# Reading a minibinder interface on the UPF0102 protein ARMA_2706

The binder covers an exposed β-strand and its neighboring loops and helices on the UPF0102 protein ARMA_2706 from Chloroflexota. This surface combines backbone groups available for hydrogen bonding with hydrophobic and charged side chains.

Target sequence: MRRAHLAEIGERLACDHLRAHGYDILARNWRCRQGELDIVARDADGYAFVEVKTRRGRTFGAPEEAFTPRKAARVRAAAHAWLAEHLGDQPVDWRIDLVAVELDARNVLKRITLYRFVEV

Starting minibinder, 93 residues: MTERDRAANLAVHREFKAEAERRGWQLDPEPRFFTYADGEERVRLNIIHPRRDANGYPAYLVYGATVPADDADLLRESMRRAVRRYRRDAPRR

A model of the two together, with the target as the first chain:
Amino acid sequence: MRRAHLAEIGERLACDHLRAHGYDILARNWRCRQGELDIVARDADGYAFVEVKTRRGRTFGAPEEAFTPRKAARVRAAAHAWLAEHLGDQPVDWRIDLVAVELDARNVLKRITLYRFVEV
Amino acid sequence: MTERDRAANLAVHREFKAEAERRGWQLDPEPRFFTYADGEERVRLNIIHPRRDANGYPAYLVYGATVPADDADLLRESMRRAVRRYRRDAPRR
Repeated sequence: MRRAHLAEIGERLACDHLRAHGYDILARNWRCRQGELDIVARDADGYAFVEVKTRRGRTFGAPEEAFTPRKAARVRAAAHAWLAEHLGDQPVDWRIDLVAVELDARNVLKRITLYRFVEV
Repeated sequence: MTERDRAANLAVHREFKAEAERRGWQLDPEPRFFTYADGEERVRLNIIHPRRDANGYPAYLVYGATVPADDADLLRESMRRAVRRYRRDAPRR
């Protein structure tokens, strides 16, 4: 497996995990002037803008720690852009979620964790 | 974060830990505190729902809330919403 495929494998695993938990995937790798969204989805609690983090080897802290205020601000700006483009002014419930994908040294899945509502 | 803020957040955690024990939920034993490079501090509480996915590997679903570490009232309110969602989604017994 080539190294460029690690990110693709992580996002595929994240989408499978999200679907297994009732998410409907609306978009992947959506780009705008304000930033980029890894996964746009919807579930019973509204729209979810899902960030995917894929790591090899040992886990080194809570996965939510990798989601800094600056990253959250960029994701939030891109989320607002997506909402405006696809829904206009409609007020909808939305959130940011994080999927942490942990692979071993051979790129085999060790653990996958969906953190819901990681940003306020 | 002041010592008063820390104590207030720990009190919120104890409240939800007591509920988690009564209901048989898995709550992280301690709150998670984060200090970002710009000095911003956050606190998060996690309710961990262990699952296995269709291929049998460990797959966790975590309910919770992340809020500013100086706003324990917001932590409590946000965690009440997280608990309602978890109760809705958890298997009935």

All structures here, and the effects of all edits, are computed rather than measured.

At the start, binder strand 3 pairs with the target strand, the backbones of binder P58, Y60 and V62 bonding to target I112, L114 and R116. Binder strand 1 lies against target A62, E64 and P69, while helix 2 meets target D45 and F117. Each design is made from, and compared with, the best so far, called the baseline.

## V67F

When V67F is modeled, the complex is destabilized, so the baseline stays. Binder V67, on strand 3, rests against target V120. Phenylalanine may be too bulky here, but the variant has no reliable pose in which to check.

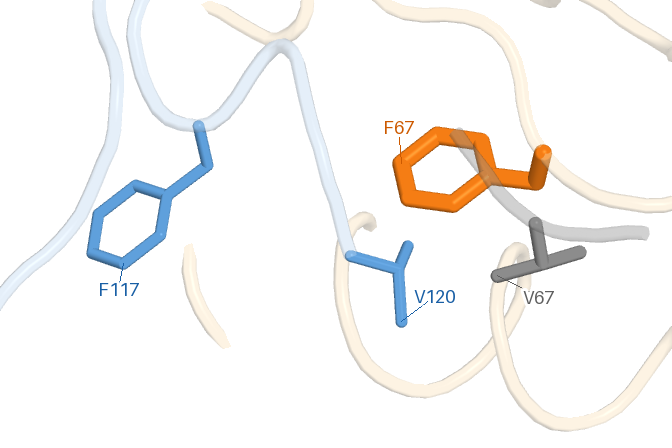
V67F laid onto the earlier pose near target F117 and V120, with the old side chain gray, the new one orange and target residues blue. Here and below, any dashes link polar atoms that lie close in one sampled model; the discussion ignores those that don't recur across predictions.

## L61K

The computed verdict on L61K is detrimental, and the edit is dropped. Binder L61, on strand 3, nestles among target H21, L114 and R116. The variant cannot be placed with confidence, but lysine plausibly gives up hydrophobic packing and brings positive charge beside the target arginine.

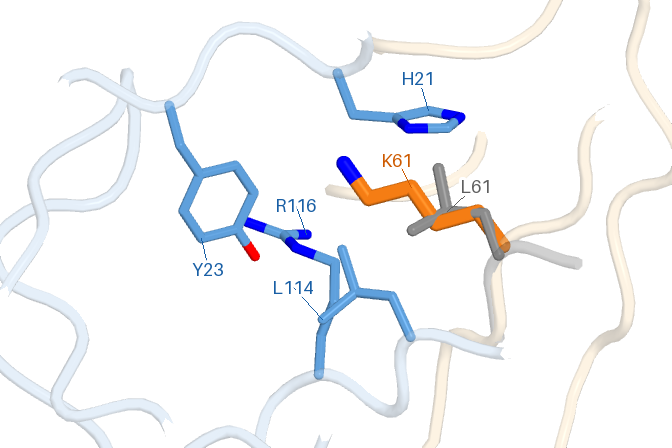
L61K laid onto the earlier pose, with target H21, Y23, L114 and R116.

## R51H

Compared with the baseline, R51H is predicted to enhance affinity. On binder strand 2, arginine only grazes target H21, whereas histidine lies against it and forms a hydrogen bond. The compact polar ring seems better matched to this target helix. Binder Y57 also gains contact with target V108, and R51H is carried forward.

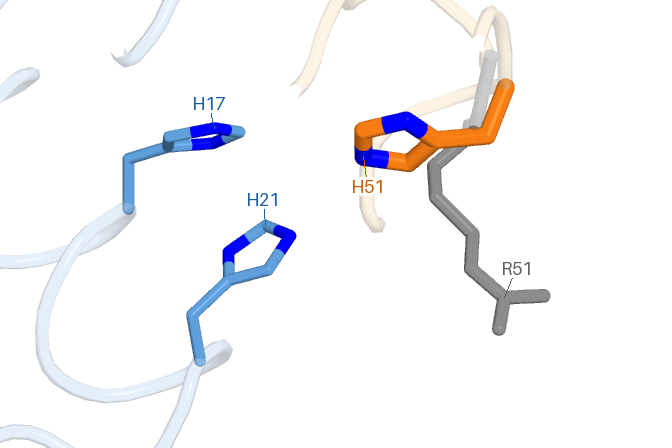
R51H beside target H17 and H21.

## P58W

The complex bearing P58W is likely looser than the baseline in the model, so proline stays. Either residue makes the strand 3 backbone hydrogen bond to target I112, although binder A37 loses its contact with target P69. The local contacts do not explain the result.

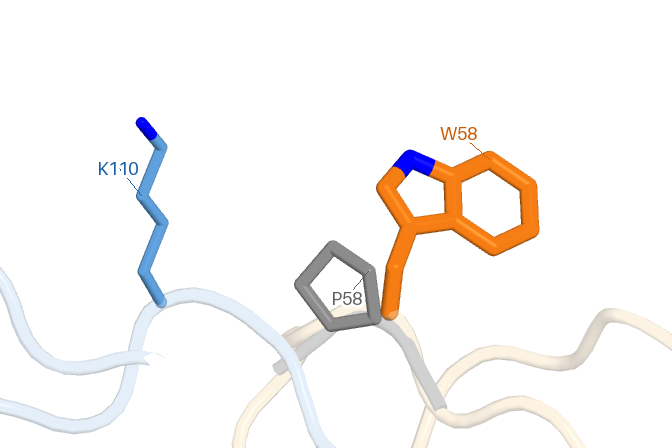
P58W beside target K110.

## L61Y/Y63F

The predicted outcome of L61Y/Y63F is a large loss, and neither edit is kept. On binder strand 3, L61 meets target H21, L114 and R116, and Y63 also lies against that arginine. No dependable pose emerges for the variant. A need for leucine's size and hydrophobicity would fit both this design and L61K, but the hydroxyl removed at binder position 63 may matter too.

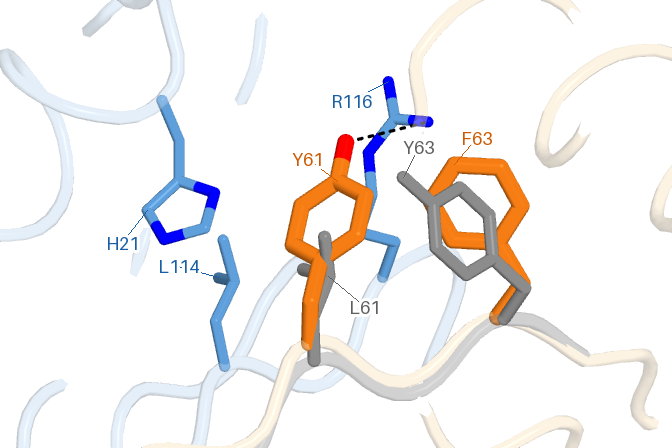
L61Y/Y63F with target H21, L114 and R116.

## R32W/V67G

Consider R32W/V67G, which is predicted to help binding. On binder strand 1, R32 touches target A62, while the broad tryptophan ring also reaches target P63 and Y115. Binder V67 by now only brushes target V120, and glycine makes no lasting contact. The wider packing may explain the gain, though the edits are not tested separately. Both enter the baseline.

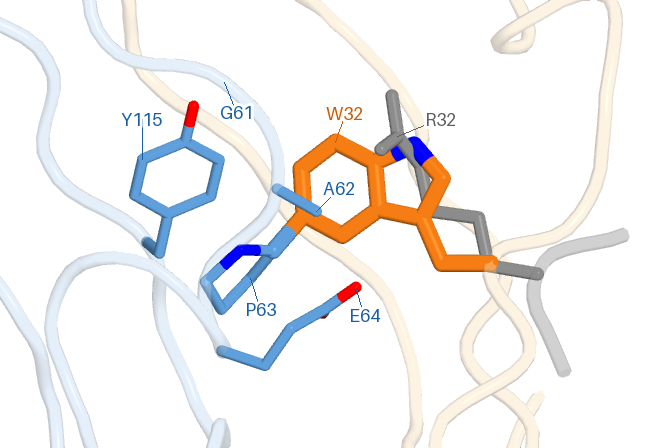
R32W with target G61, A62, P63, E64 and Y115.

## R88F/D89H

When R88F/D89H is modeled, the complex is greatly destabilized, and the pair is dropped. On binder helix 2, R88 forms a salt bridge with target D45, while phenylalanine finds no steady partner. Binder H89 replaces an aspartate close to target D45, hydrogen bonding to that acid and the target R116 backbone and touching target F117. However, the pose shifts, and binder Y36 leaves target P69 and E119 for E64. The new contacts apparently cannot repay these losses.

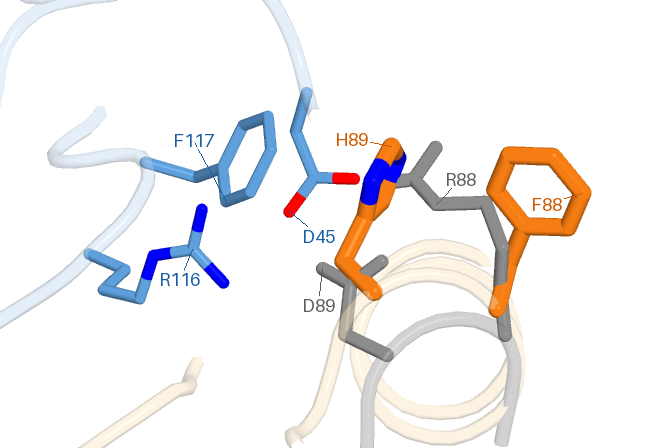
R88F/D89H with target D45, R116 and F117, the old binder laid onto the new pose.

## Y36K/R85N

The computed verdict on Y36K/R85N is strongly detrimental, so the baseline stands. Binder Y36, on strand 1, contacts target P69 and hydrogen bonds to target E119; lysine scarcely reaches the latter. Binder R85, on helix 2, forms a salt bridge with target D45 and lies against target F117; the shorter asparagine merely skims that ring. Binder W32 also loses target P63 and Y115, so the damage may have several sources.

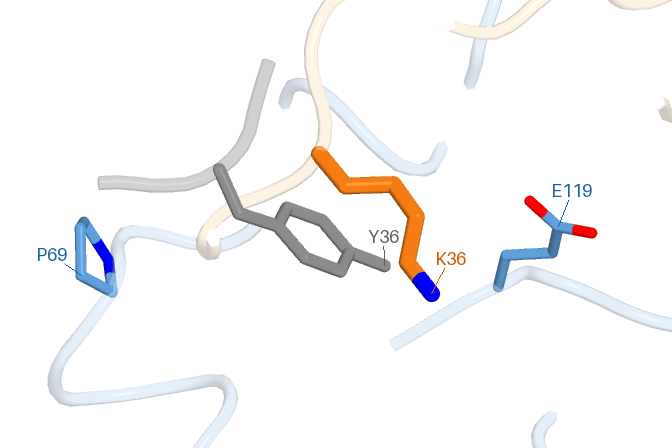
Y36K with target P69 and E119.

## A59S/Y60W

A59S/Y60W is predicted to roughly preserve affinity. On binder strand 3, A59 lightly touches target H17 and I112, and serine adds a hydrogen bond to the histidine. Binder W60 keeps tyrosine's backbone pairing and its contacts with target R111 and T113. Elsewhere, binder P58 gains target R111 while binder Y36 loses its hydrogen bond to target E119. Gains and losses may cancel, and neither edit is kept.

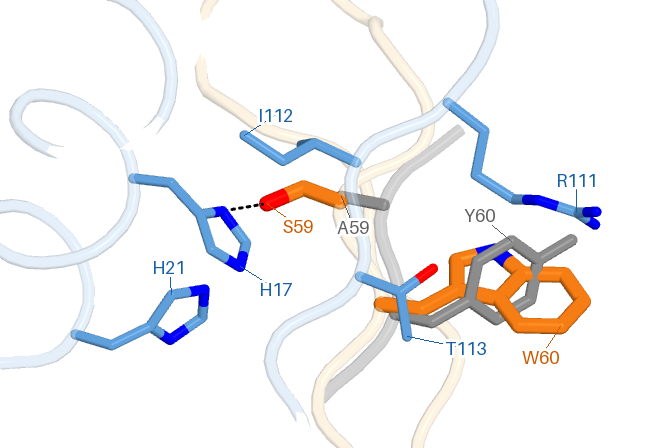
A59S/Y60W with target H17, H21, R111, I112 and T113.

## R42K/A59K

The modeled complex bearing R42K/A59K is likely much looser than the baseline, which stays. Binder R42, on strand 2, forms a salt bridge with target E119, and binder A59 sits near target H17 and I112. The variant's pose is uncertain. Lysine may crowd a site that accepts alanine or serine, or substitute poorly for arginine in the bridge.

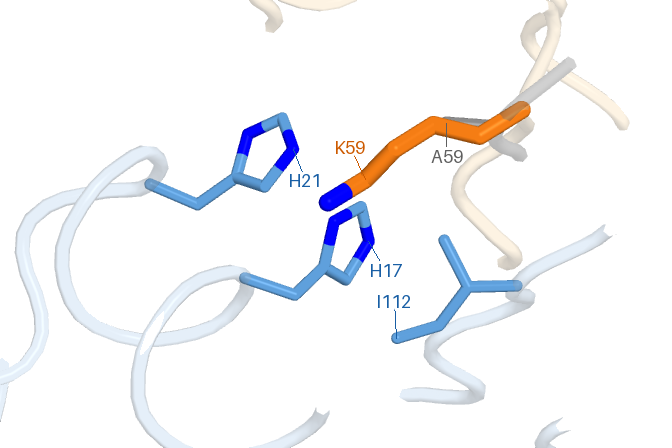
A59K laid onto the earlier pose, with target H17, H21 and I112.

## W32R/A37E/S78K

The predicted outcome of W32R/A37E/S78K is an improvement, and all three edits are carried forward. Binder position 32 trades its packing against target A62, P63 and Y115 for a salt bridge with target E64. In a binder loop, A37E gives up target P69 without finding a steady partner. On helix 2, S78K brings a previously unengaged position just within reach of target E119.

The pose shifts: binder F34 meets target E65, binder N46 hydrogen bonds to target E64, and binder Y36 exchanges target E119 for T68. The restored arginine thus makes a bridge it lacked at the start, although no single edit can take the credit.

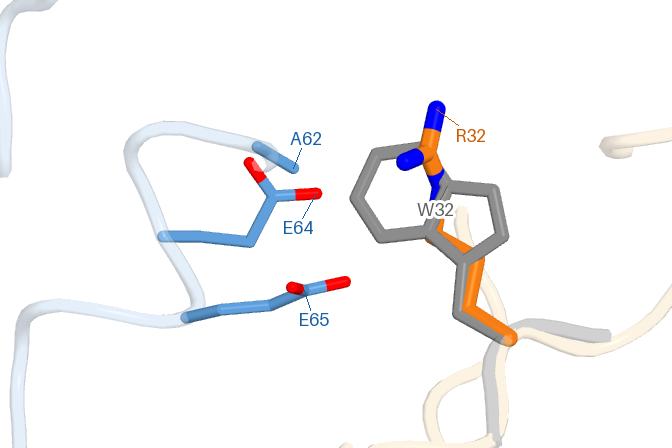
W32R with target A62, E64 and E65, the old binder laid onto the new pose.

## F34K

Consider F34K, which is expected to help binding and joins the baseline. Both side chains reach from binder strand 1 to lie against target E65. Lysine probably suits this acidic patch better than a nonpolar ring, though it forms no identified salt bridge. The gain comes despite binder R85 losing a bridge to target E119.

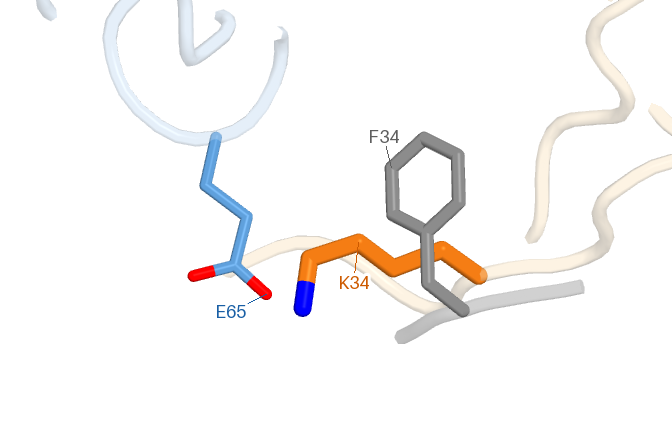
F34K beside target E65.

## R32K/K78L/R85F

When R32K/K78L/R85F is modeled, the complex is greatly destabilized, and the edits are discarded. Binder K32 preserves the salt bridge to target E64. Binder K78 by now bridges to target E119, a contact leucine loses entirely. Binder F85 retains target F117 and adds contact with target D45. Removing positive charge from helix 2 near these acids is a plausible cause, but is not isolated.

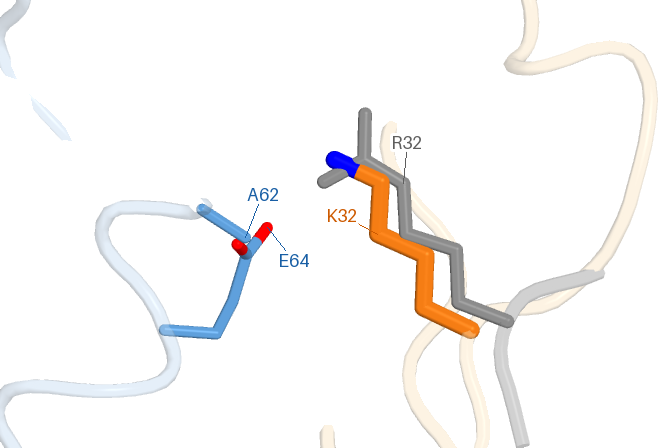
R32K with target A62 and E64.

## Y57F/V62A

The computed verdict on Y57F/V62A is detrimental, leaving the baseline in place. On binder strand 3, F57 keeps target L109 but loses V108. Binder A62 retains valine's backbone bonds and its contact with target Y115. Binder P58, however, loses its backbone bond to target I112, suggesting that the strand pairing frays at one end.

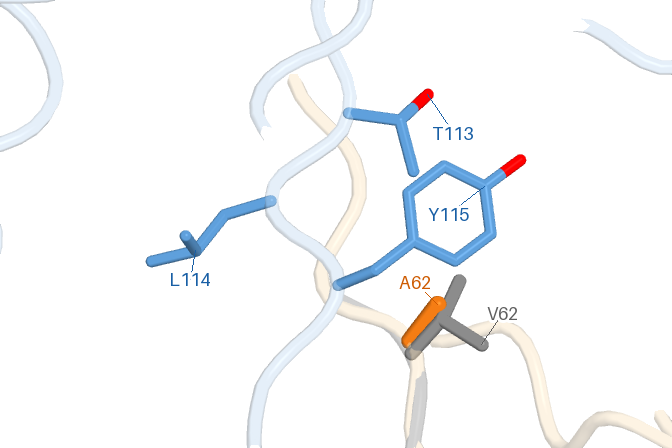
V62A with target T113, L114 and Y115.

## Y36L/V62I/T66Y

Y36L/V62I/T66Y is predicted to reduce affinity sharply and is not kept. Binder Y36 covers target T68 and P69, whereas leucine only grazes the proline. On strand 3, binder I62 keeps valine's contacts and adds target T113, while T66Y trades a hydrogen bond to the target E119 backbone for packing against target E64 and V120. Binder E37 also loses a bond it has acquired to the target R70 backbone. Added bulk seems a poor substitute for these specific contacts.

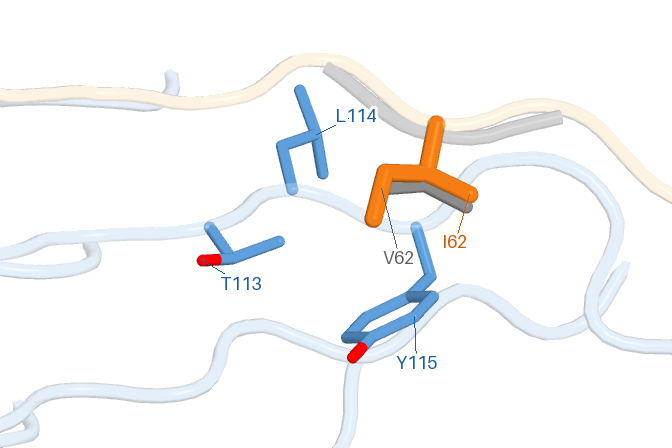
V62I with target T113, L114 and Y115.

## Y36K/D53E/R85V

The modeled complex bearing Y36K/D53E/R85V is likely far looser, so the baseline holds. On binder strand 2, D53 skims target H17, L109 and I112, while the longer glutamate hydrogen bonds to target H17 and H21. But the pose shifts: binder K36 leaves target T68 and P69 and sits near the like-charged target R76, and binder V85 hardly reaches target F117. As with Y36K/R85N, the effects of changing binder positions 36 and 85 cannot be separated.

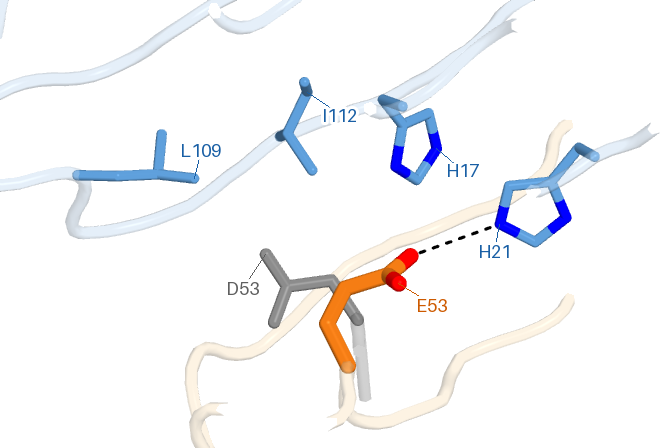
D53E with target H17, H21, L109 and I112.

## What this target wants from a binder

The best design is the baseline established by F34K, predicted to be far better than the start. It carries F34K/A37E/R51H/V67G/S78K, with arginine back at position 32.

Final sequence: MTERDRAANLAVHREFKAEAERRGWQLDPEPRFKTYEDGEERVRLNIIHPHRDANGYPAYLVYGATGPADDADLLREKMRRAVRRYRRDAPRR

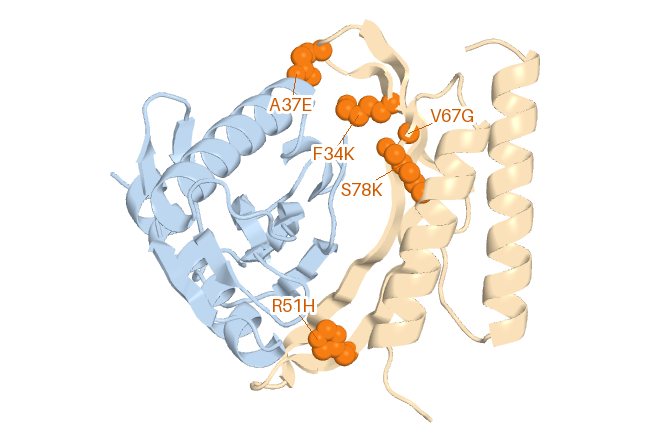
The final complex, with the target pale blue, the binder pale orange and side chains that differ from the start as orange spheres.

The predictions favor a binder strand whose P58, Y60 and V62 pair with the backbone of target I112, L114 and R116. Around it, they favor binder Y57 against target V108 and L109, leucine at binder position 61 against target L114 and R116, and hydroxyl-bearing binder Y63 and T66 bonding to target R116 and the target E119 backbone. A small residue suits binder position 59, and histidine suits 51.

On the flanks, they favor positive side chains facing target acids: binder R32, K34, K78 and R88 meet target E64, E65, E119 and D45, respectively. Aromatic binder Y36 covers target T68 and P69, and the long binder R85 reaches target F117. Much of this evidence comes from combined edits.

The predictions disfavor lysine at binder position 61, tryptophan at 58 and phenylalanine at 67, along with combinations that replace binder Y36 or strip positive charge from helix 2.